# Mutations in a nanobody designed against a Thomasclavelia SseB protein N-terminal domain-containing protein

Target sequence: MIYNYQNNNDLDSLRDILEYLKSNPVYIITKIKISKKRLLTLSKDEIKFLLENPVSIDNKLYFSIFSKKVSKYCLELKLIDYLKLMKKLNVNAIVIDHNLESRLFLSKDTIEYLKYIIAFK

Starting nanobody, numbered sequentially like the target: QVQLVEYGGGSVQAGGYLRLSCVASGSGVSNFIRGWYRQAPGKERELVASIGSRGDADYADSVKGRFTISRDNAKNTVYLQMNSLKPEDTAVYYCAALNLRRNSEFYWGQGTQVTVSS

The two are predicted to dock like this:
């Protein structure tokens, strides 16, 4: 489970977070029904208007993703897709399942560190 | 909250050795992931070695077999033993600490210079 990694500060736990993100789809909440193909072609301002993203938590901005469907309008995304959205939105941090006790925050520096851990293996 | 201070930088001839240390202060830091980065002139900062809370370690290919990361949790200190030093190891070395529990908190030291002359 994703939240178990919050309690372990070993390198295998970091790799498990990455493997989860690589191997599993995630969901984002949208204000309307829209295809992934259409959403990825929109401008930054159009994307911000249509999404409940980014979110502000404790005065920090996060790209909010969910491990399962959480509303009527959800879009299923793979890693490459939400990385493109994050780049367009200029958001460098992720929160997973932020409405749950098991929520996981990945800061900008943590995401950059995880990129190196992949390269070492 | 968490502060990291590097020690042990200096100048050495190729083939020599240095030992860097990173002393941490702050609650719970003995359970953090620790690491060493370096940045050479004109290059991007790169991760050199990492050590998990249980002592598991990973290394960049360029330093495997020459560098060893270790930790002493009683002293909140992490070490980088650098052997068989090469001129291309010349860089500012930074220690870092990561705690996944608190919004993946990430902390940096100030850096220490390592110079390896041929």
């Amino acid at each position: 489970m994703i939240y178990n990694y919050q309690n372990n500060n070993d390198l295998d736990s970091l790799r498990d977070i990455l493997e989860y993100l690589k191997s599993n789809p995630v969901y984002i909440i949208t204000k309307i029904k829209i295809s992934k193909k259409r959403l990825l072609t929109l401008s930054k301002d159009e994307i911000k208007f249509l999404l409940e993203n980014p979110v502000s938590i404790d005065n920090k901005l996060y790209f909010s993703i969910f491990s399962k469907k959480v509303s009527k309008y959800c879009l299923e995304l793979k890693l490459i897709d939400y990385l493109k959205l994050m780049k367009k939105l200029n958001v460098n941090a992720i929160v997973i399942d932020h409405n749950l006790e098991s929520r996981l925050f990945l800061s900008k520096d943590t995401i950059e560190y995880l990129k190196y851990i992949i390269a070492f293996k | 909250q968490v502060q990291l201070v590097e020690y042990g930088g200096g100048s050495v001839q190729a083939g020599g050795y240095l030992r860097l240390s990173c002393v941490a202060s702050g609650s719970g830091v003995s359970n953090f992931i620790r690491g060493w980065y370096r940045q050479a002139p004109g290059k991007e900062r790169e991760l050199v070695a990492s050590i998990g809370s249980r002592g598991d370690a990973d290394y960049a290919d360029s330093v495997k077999g020459r560098f060893t990361i270790s930790r002493d949790n009683a002293k909140n200190t992490v070490y980088l033993q650098m052997n068989s030093l090469k001129p291309e190891d010349t860089a500012v070395y930074y220690c870092a600490a990561l705690n996944l529990r608190r919004n993946s908190e990430f902390y940096w030291g100030q850096g220490t210079q390592v110079t390896v002359s041929s």

All structures and effects on binding described here were computed rather than measured.

## R54K

The starting nanobody was the first baseline. Its CDR2 residue R54 lay against target D10 and formed a salt bridge with it. R54K was expected to leave affinity intact. Lysine kept both interactions, suggesting that either positive side chain could serve, and the baseline was unchanged.

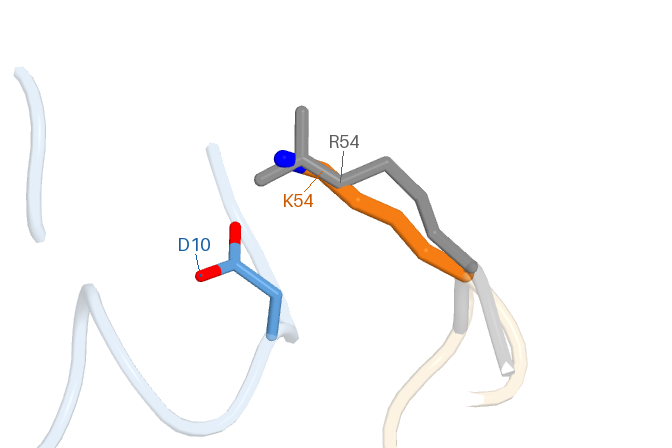
R54K beside target D10, with the old side chain gray, the new one orange and target residues blue. Here and below, any dashes link polar atoms that lie close in one sampled model; the description keeps to bonds found in a majority of the models.

## I33M and G52A

Binder I33, in CDR1, packed against target N9, L11, L14 and Y113, while G52, in CDR2, grazed N9, D10 and L11. Together, the mutations greatly weakened predicted binding. The candidate could not be placed reliably and was dropped. A longer side chain at 33 or an added methyl at 52 may have crowded the interface.

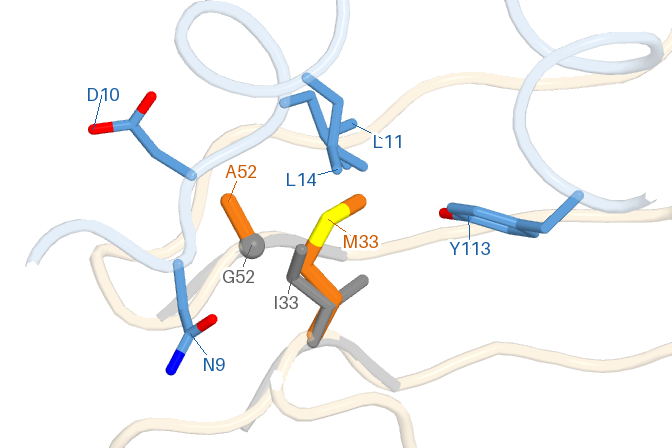
I33M and G52A superimposed on the baseline pose, with target N9, D10, L11, L14 and Y113.

## I33Q

This candidate changed only binder I33, with its contacts to target N9, L11, L14 and Y113. In silico, I33Q sharply lowered affinity, and it was discarded. No dependable pose emerged. Glutamine, like methionine, is longer and more flexible than isoleucine, so this largely nonpolar patch may have preferred a compact, branched side chain.

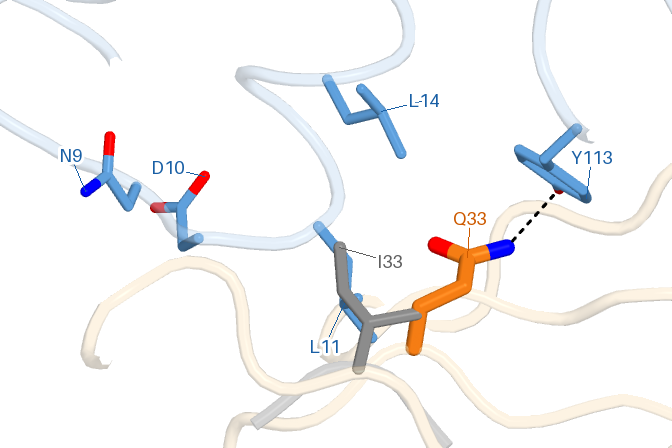
I33Q with target N9, D10, L11, L14 and Y113.

## D58S

Binder D58, in CDR2, rested on target L11 and formed a salt bridge with R15. With D58S, the modelled complex weakened greatly, and the baseline stood. The binding mode became uncertain, possibly because serine gave up the charge pairing without offering nonpolar surface in return.

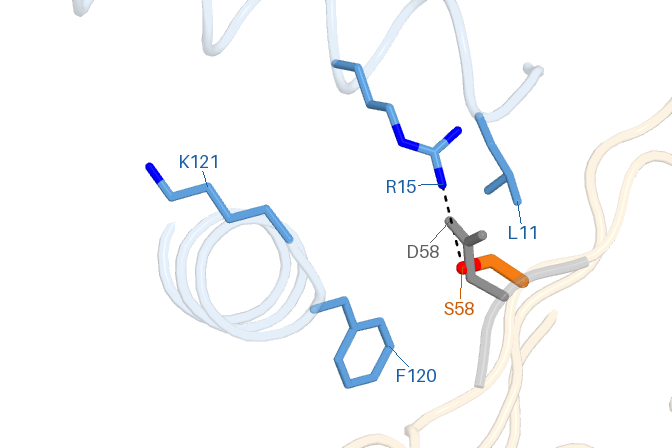
D58S with target L11, R15, F120 and K121.

## S50Y and Y59K

In CDR2, binder S50 lay against target Y113 and hydrogen-bonded to it, whereas Y59 only brushed F120. The pair made predicted binding much weaker and was rejected. No convincing pose was found. Tyrosine may have been too bulky for the space beside Y113, although a contribution from Y59K could not be excluded.

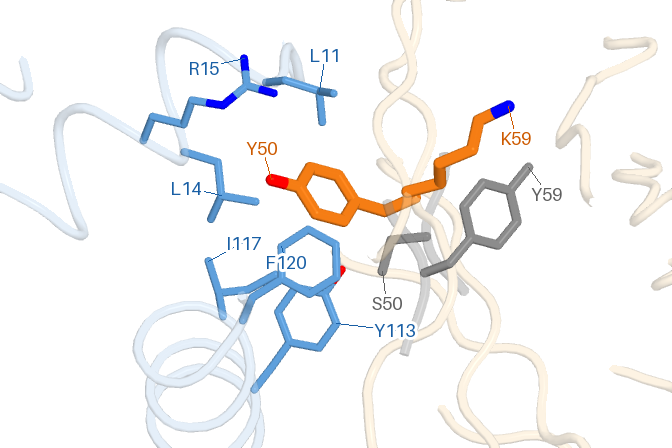
S50Y and Y59K with target L11, L14, R15, Y113, I117 and F120.

## D56E

Binder D56, in CDR2, touched target L11 and hydrogen-bonded to its backbone, close to the like charge of D10. D56E likely favored complex formation, according to the prediction, and entered the baseline. Glutamate packed against D10 and L11, but lost the hydrogen bond and lay near the negative charges of both D10 and D12. Binder N103 also loosened its contact with target F105. These changes did not readily explain the gain.

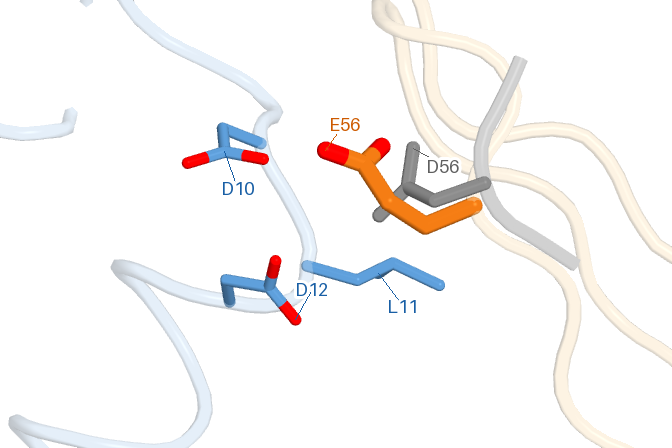
D56E with target D10, L11 and D12.

## N103I and F106L

In CDR3, binder N103 made marginal contact with target I57 and F105, and binder F106 packed against target D109 and T110. The two mutations were expected to lower affinity substantially and were not kept. The candidate lacked a reliable pose. Loss of the aromatic ring or branching close to the backbone at 103 could have been responsible.

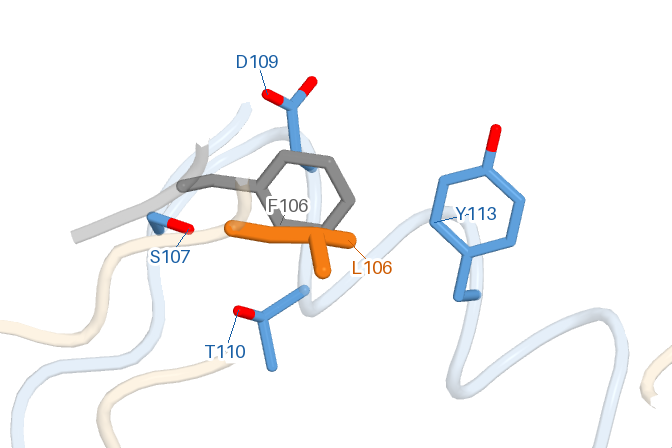
F106L with target S107, D109, T110 and Y113.

## F32E and S50T

Binder F32, in CDR1, scarcely reached target N9, while S50 had its hydrogen bond and packing with Y113. This candidate was predicted to stick far less tightly and was set aside. Yet E32 remained peripheral, and T50 kept both Y113 interactions while adding target I117. The contacts did not account for the loss, and neither mutation could be singled out.

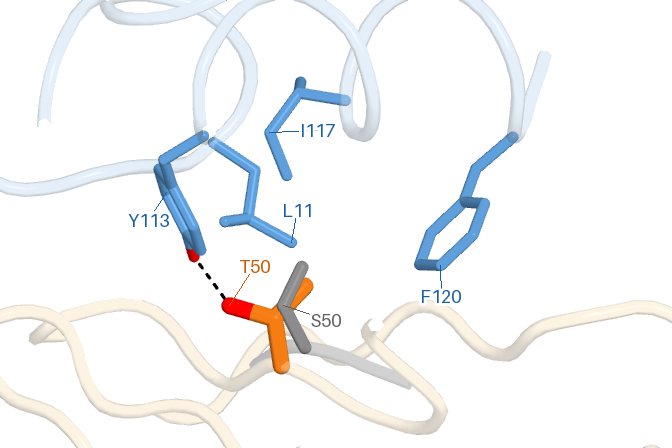
S50T with target L11, Y113, I117 and F120.

## R54F and L98M

Binder R54 now simply packed against target D10, and L98, in CDR3, sat on T110 and Y113. In silico, the pair reduced affinity severely, leaving the baseline in place. The pose was unresolved. Removing a positive charge near D10 or exchanging branched leucine for flexible methionine may have contributed.

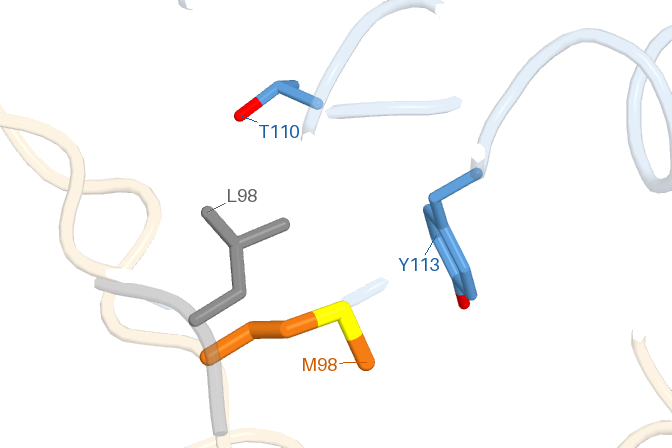
L98M with target T110 and Y113.

## R102S

Binder R102, in CDR3, shared a backbone hydrogen bond with target F105 and lay near the like charge of target R103. After R102S, the modelled complex held about as well as before, and the mutation was not adopted. Serine made only slight contact with F105. Relief of repulsion may have offset the lost bond.

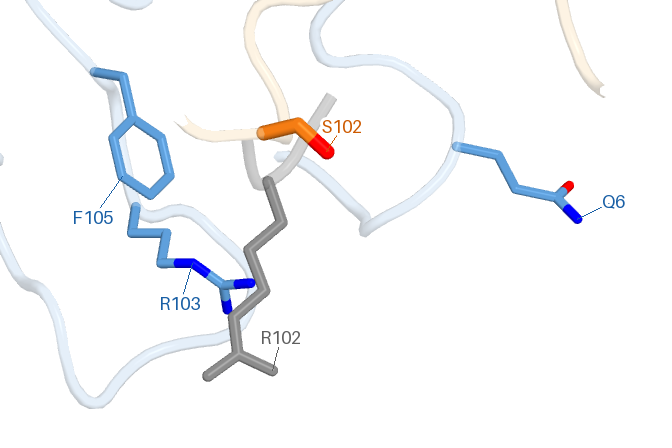
R102S with target Q6, R103 and F105.

## N103L and S104D

Binder N103 hardly engaged target I57 and F105. Its neighbor S104 hydrogen-bonded to the backbone of target F105 and to T110, against which it also packed. The two mutations made predicted binding stronger, and both joined D56E in the baseline.

The pose shifted, and binder N31, I33 and S53 lost interactions with target N9. Binder L103 packed against target L14, L106 and T110, and its backbone hydrogen-bonded to S107 and T110. Binder D104 formed a salt bridge with target K60, hydrogen-bonded to Y62, and lay against Y62, F105, L106 and S107. Binder R102 also bonded to target Y62, and binder D58 now met target I117. The pair appeared to combine nonpolar burial with charge complementarity, though this candidate did not separate their effects.

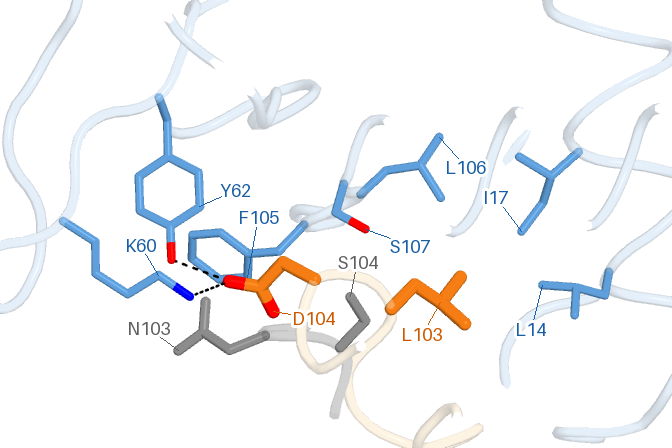
N103L and S104D with target L14, I17, K60, Y62, F105, L106 and S107.

## L100Y

Binder L100, in CDR3, packed against target N9. The prediction for L100Y left complex formation essentially unaffected, so leucine stayed. Tyrosine hydrogen-bonded to the backbone of target Y5 and contacted Y5, D10 and L14. This loop region seemed to accommodate a larger side chain without rewarding the added contacts.

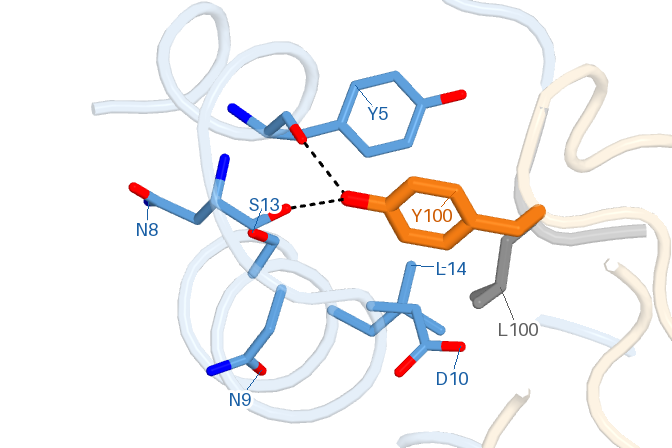
L100Y with target Y5, N8, N9, D10, S13 and L14.

## D58I

In the shifted pose, binder D58 lay against target I117 and no longer paired with R15. D58I was expected to raise affinity and was carried forward. Isoleucine packed against both I117 and F120. Hydrogen bonds also appeared from binder L47 to target Y116 and from binder S53 to target D10. With the salt bridge already gone, a hydrophobic side chain probably suited this helix face better, supplying surface that serine had lacked in the earlier setting.

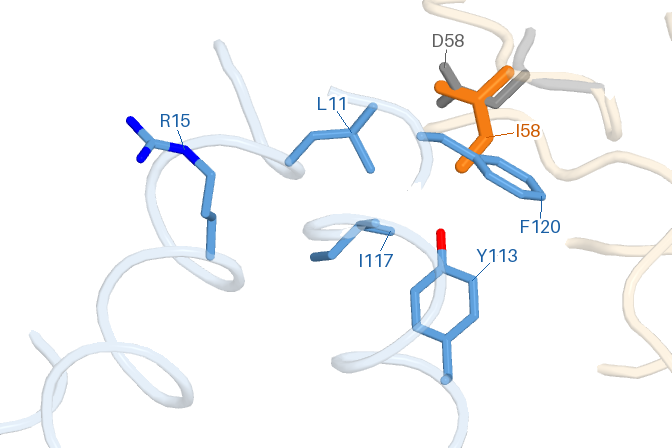
D58I with target L11, R15, Y113, I117 and F120.

## L103D and D104S

Binder L103 packed against target Y3, L14, L104 and L106, with backbone hydrogen bonds to S107 and T110. Binder D104 engaged target K60, Y62 and F105 through S107. The candidate was predicted to stick less tightly and was not retained.

The pose moved, restoring earlier interactions with target N9. Binder D103 formed a salt bridge with target R103, while binder S104 hydrogen-bonded to target F105, S107 and T110. These polar contacts apparently did not replace the buried leucine and the K60 pairing.

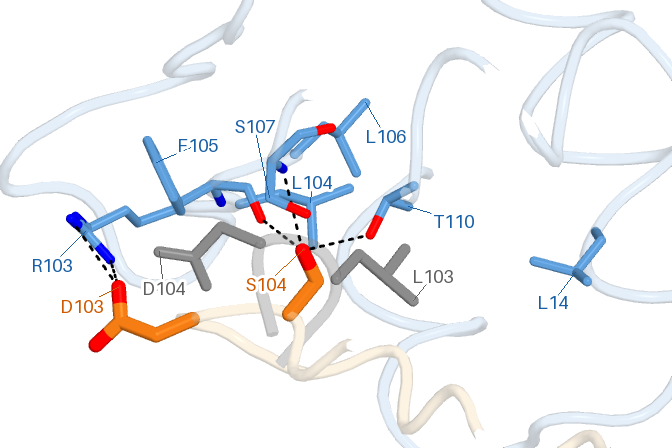
L103D and D104S with target L14, R103, L104, F105, L106, S107 and T110.

## R54L and D104F

Binder R54 now rested on target N8, and binder D104 held its salt bridge to K60 and hydrogen bond to Y62. In silico, the mutations lowered affinity greatly, and both were discarded. L54 had no consistent target contact, and F104 only skimmed target K60 and F105 through S107. Phenylalanine could not reproduce either polar interaction, a plausible cause, although R54L may have shared in the loss.

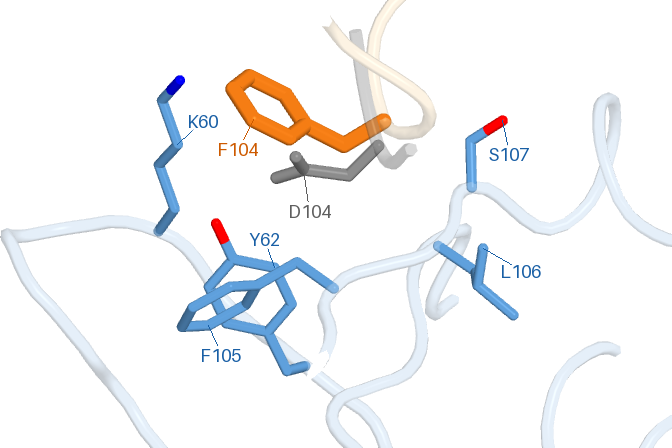
D104F with target K60, Y62, F105, L106 and S107.

## S50P

Binder S50 still hydrogen-bonded to and packed against target Y113. Owing to S50P, the computed complex weakened considerably, and serine was retained. Proline contacted target L11 and F120 instead. Binder L47 lost its bond to target Y116, binder W108 its bond to target D109, and binder I58 its packing on target I117. Proline lacks a hydroxyl and constrains the backbone, which may have disturbed the fit along this helix.

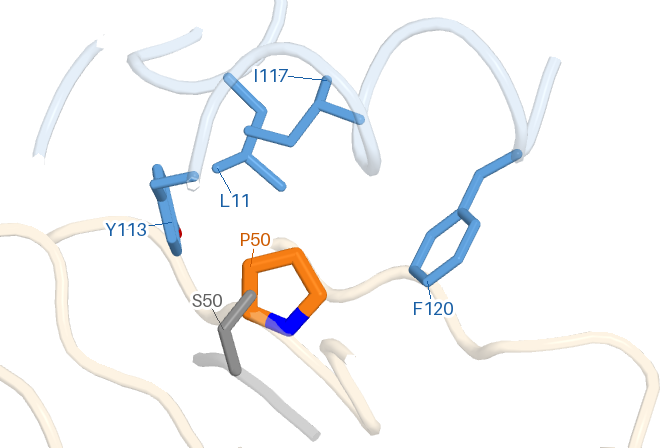
S50P with target L11, Y113, I117 and F120.

## D104P

This candidate replaced only binder D104, the partner of target K60 and Y62. D104P made predicted binding weaker and was rejected. Proline found no lasting target contact, and the pose shifted, bringing binder N31 and I33 back to target N9. The aspartate had probably helped hold CDR3 against the target strands.

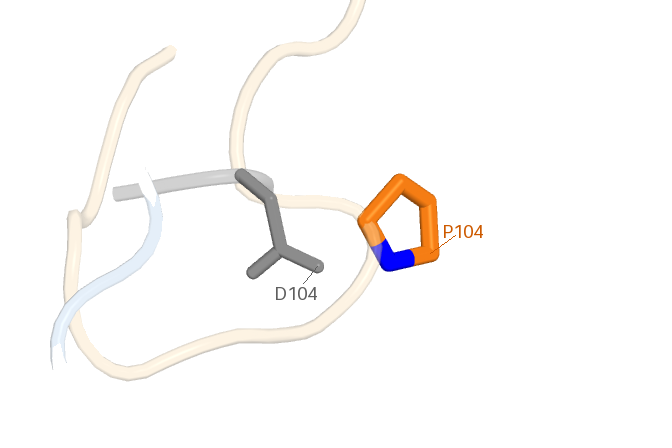
D104P, with the baseline binder superimposed on the candidate's pose and no target residue near enough to draw.

## D104S

Binder D104, with its links to target K60 and Y62, was returned to serine while binder L103 remained. The prediction strongly disfavored complex formation, and the baseline stood. Serine kept only packing and a backbone hydrogen bond with target F105. The loss suggested that leucine at 103 did not suffice without the neighboring carboxylate. It was unclear why the decline exceeded that seen when L103D accompanied D104S.

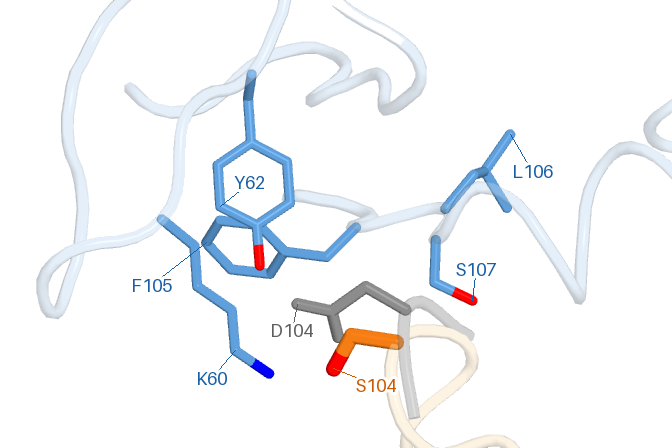
D104S with target K60, Y62, F105, L106 and S107.

## Final design and target preferences

The best design carried D56E, D58I, N103L and S104D. It was predicted to bind far better than the starting nanobody, with a confidently modelled interface.

Final sequence: QVQLVEYGGGSVQAGGYLRLSCVASGSGVSNFIRGWYRQAPGKERELVASIGSRGEAIYADSVKGRFTISRDNAKNTVYLQMNSLKPEDTAVYYCAALNLRRLDEFYWGQGTQVTVSS

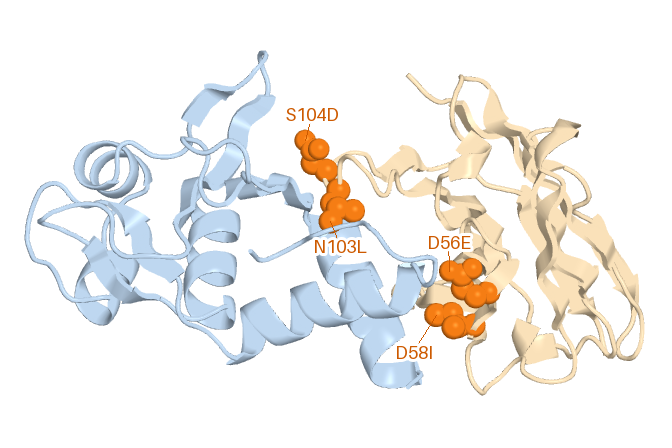
The final complex, with the target pale blue, the binder pale orange and side chains that differ from the start as orange spheres.

The predictions favored a CDR3 with leucine at 103, packed among target Y3, L14, L104 and L106, beside aspartate at 104, paired with target K60 and Y62. The aspartate had the more direct support, since both single replacements reduced predicted binding.

Along the target helix running from D109 to F120, the favored binder offered mostly nonpolar side chains: I33 and L98 on Y113, L47 on Y113, Y116 and F120, I58 on I117 and F120, and F106 on D109 and T110. A small serine at binder position 50 hydrogen-bonded to target Y113. Glutamate was preferred to aspartate at binder position 56 for unclear reasons, while lysine at 54, tyrosine at 100 and serine at 102 were tolerated in the baselines tested.

The predictions argued against glutamine at 33, proline at 50, serine at 58 and removal of the carboxylate at 104. Additional contacts alone did not reliably improve predicted binding.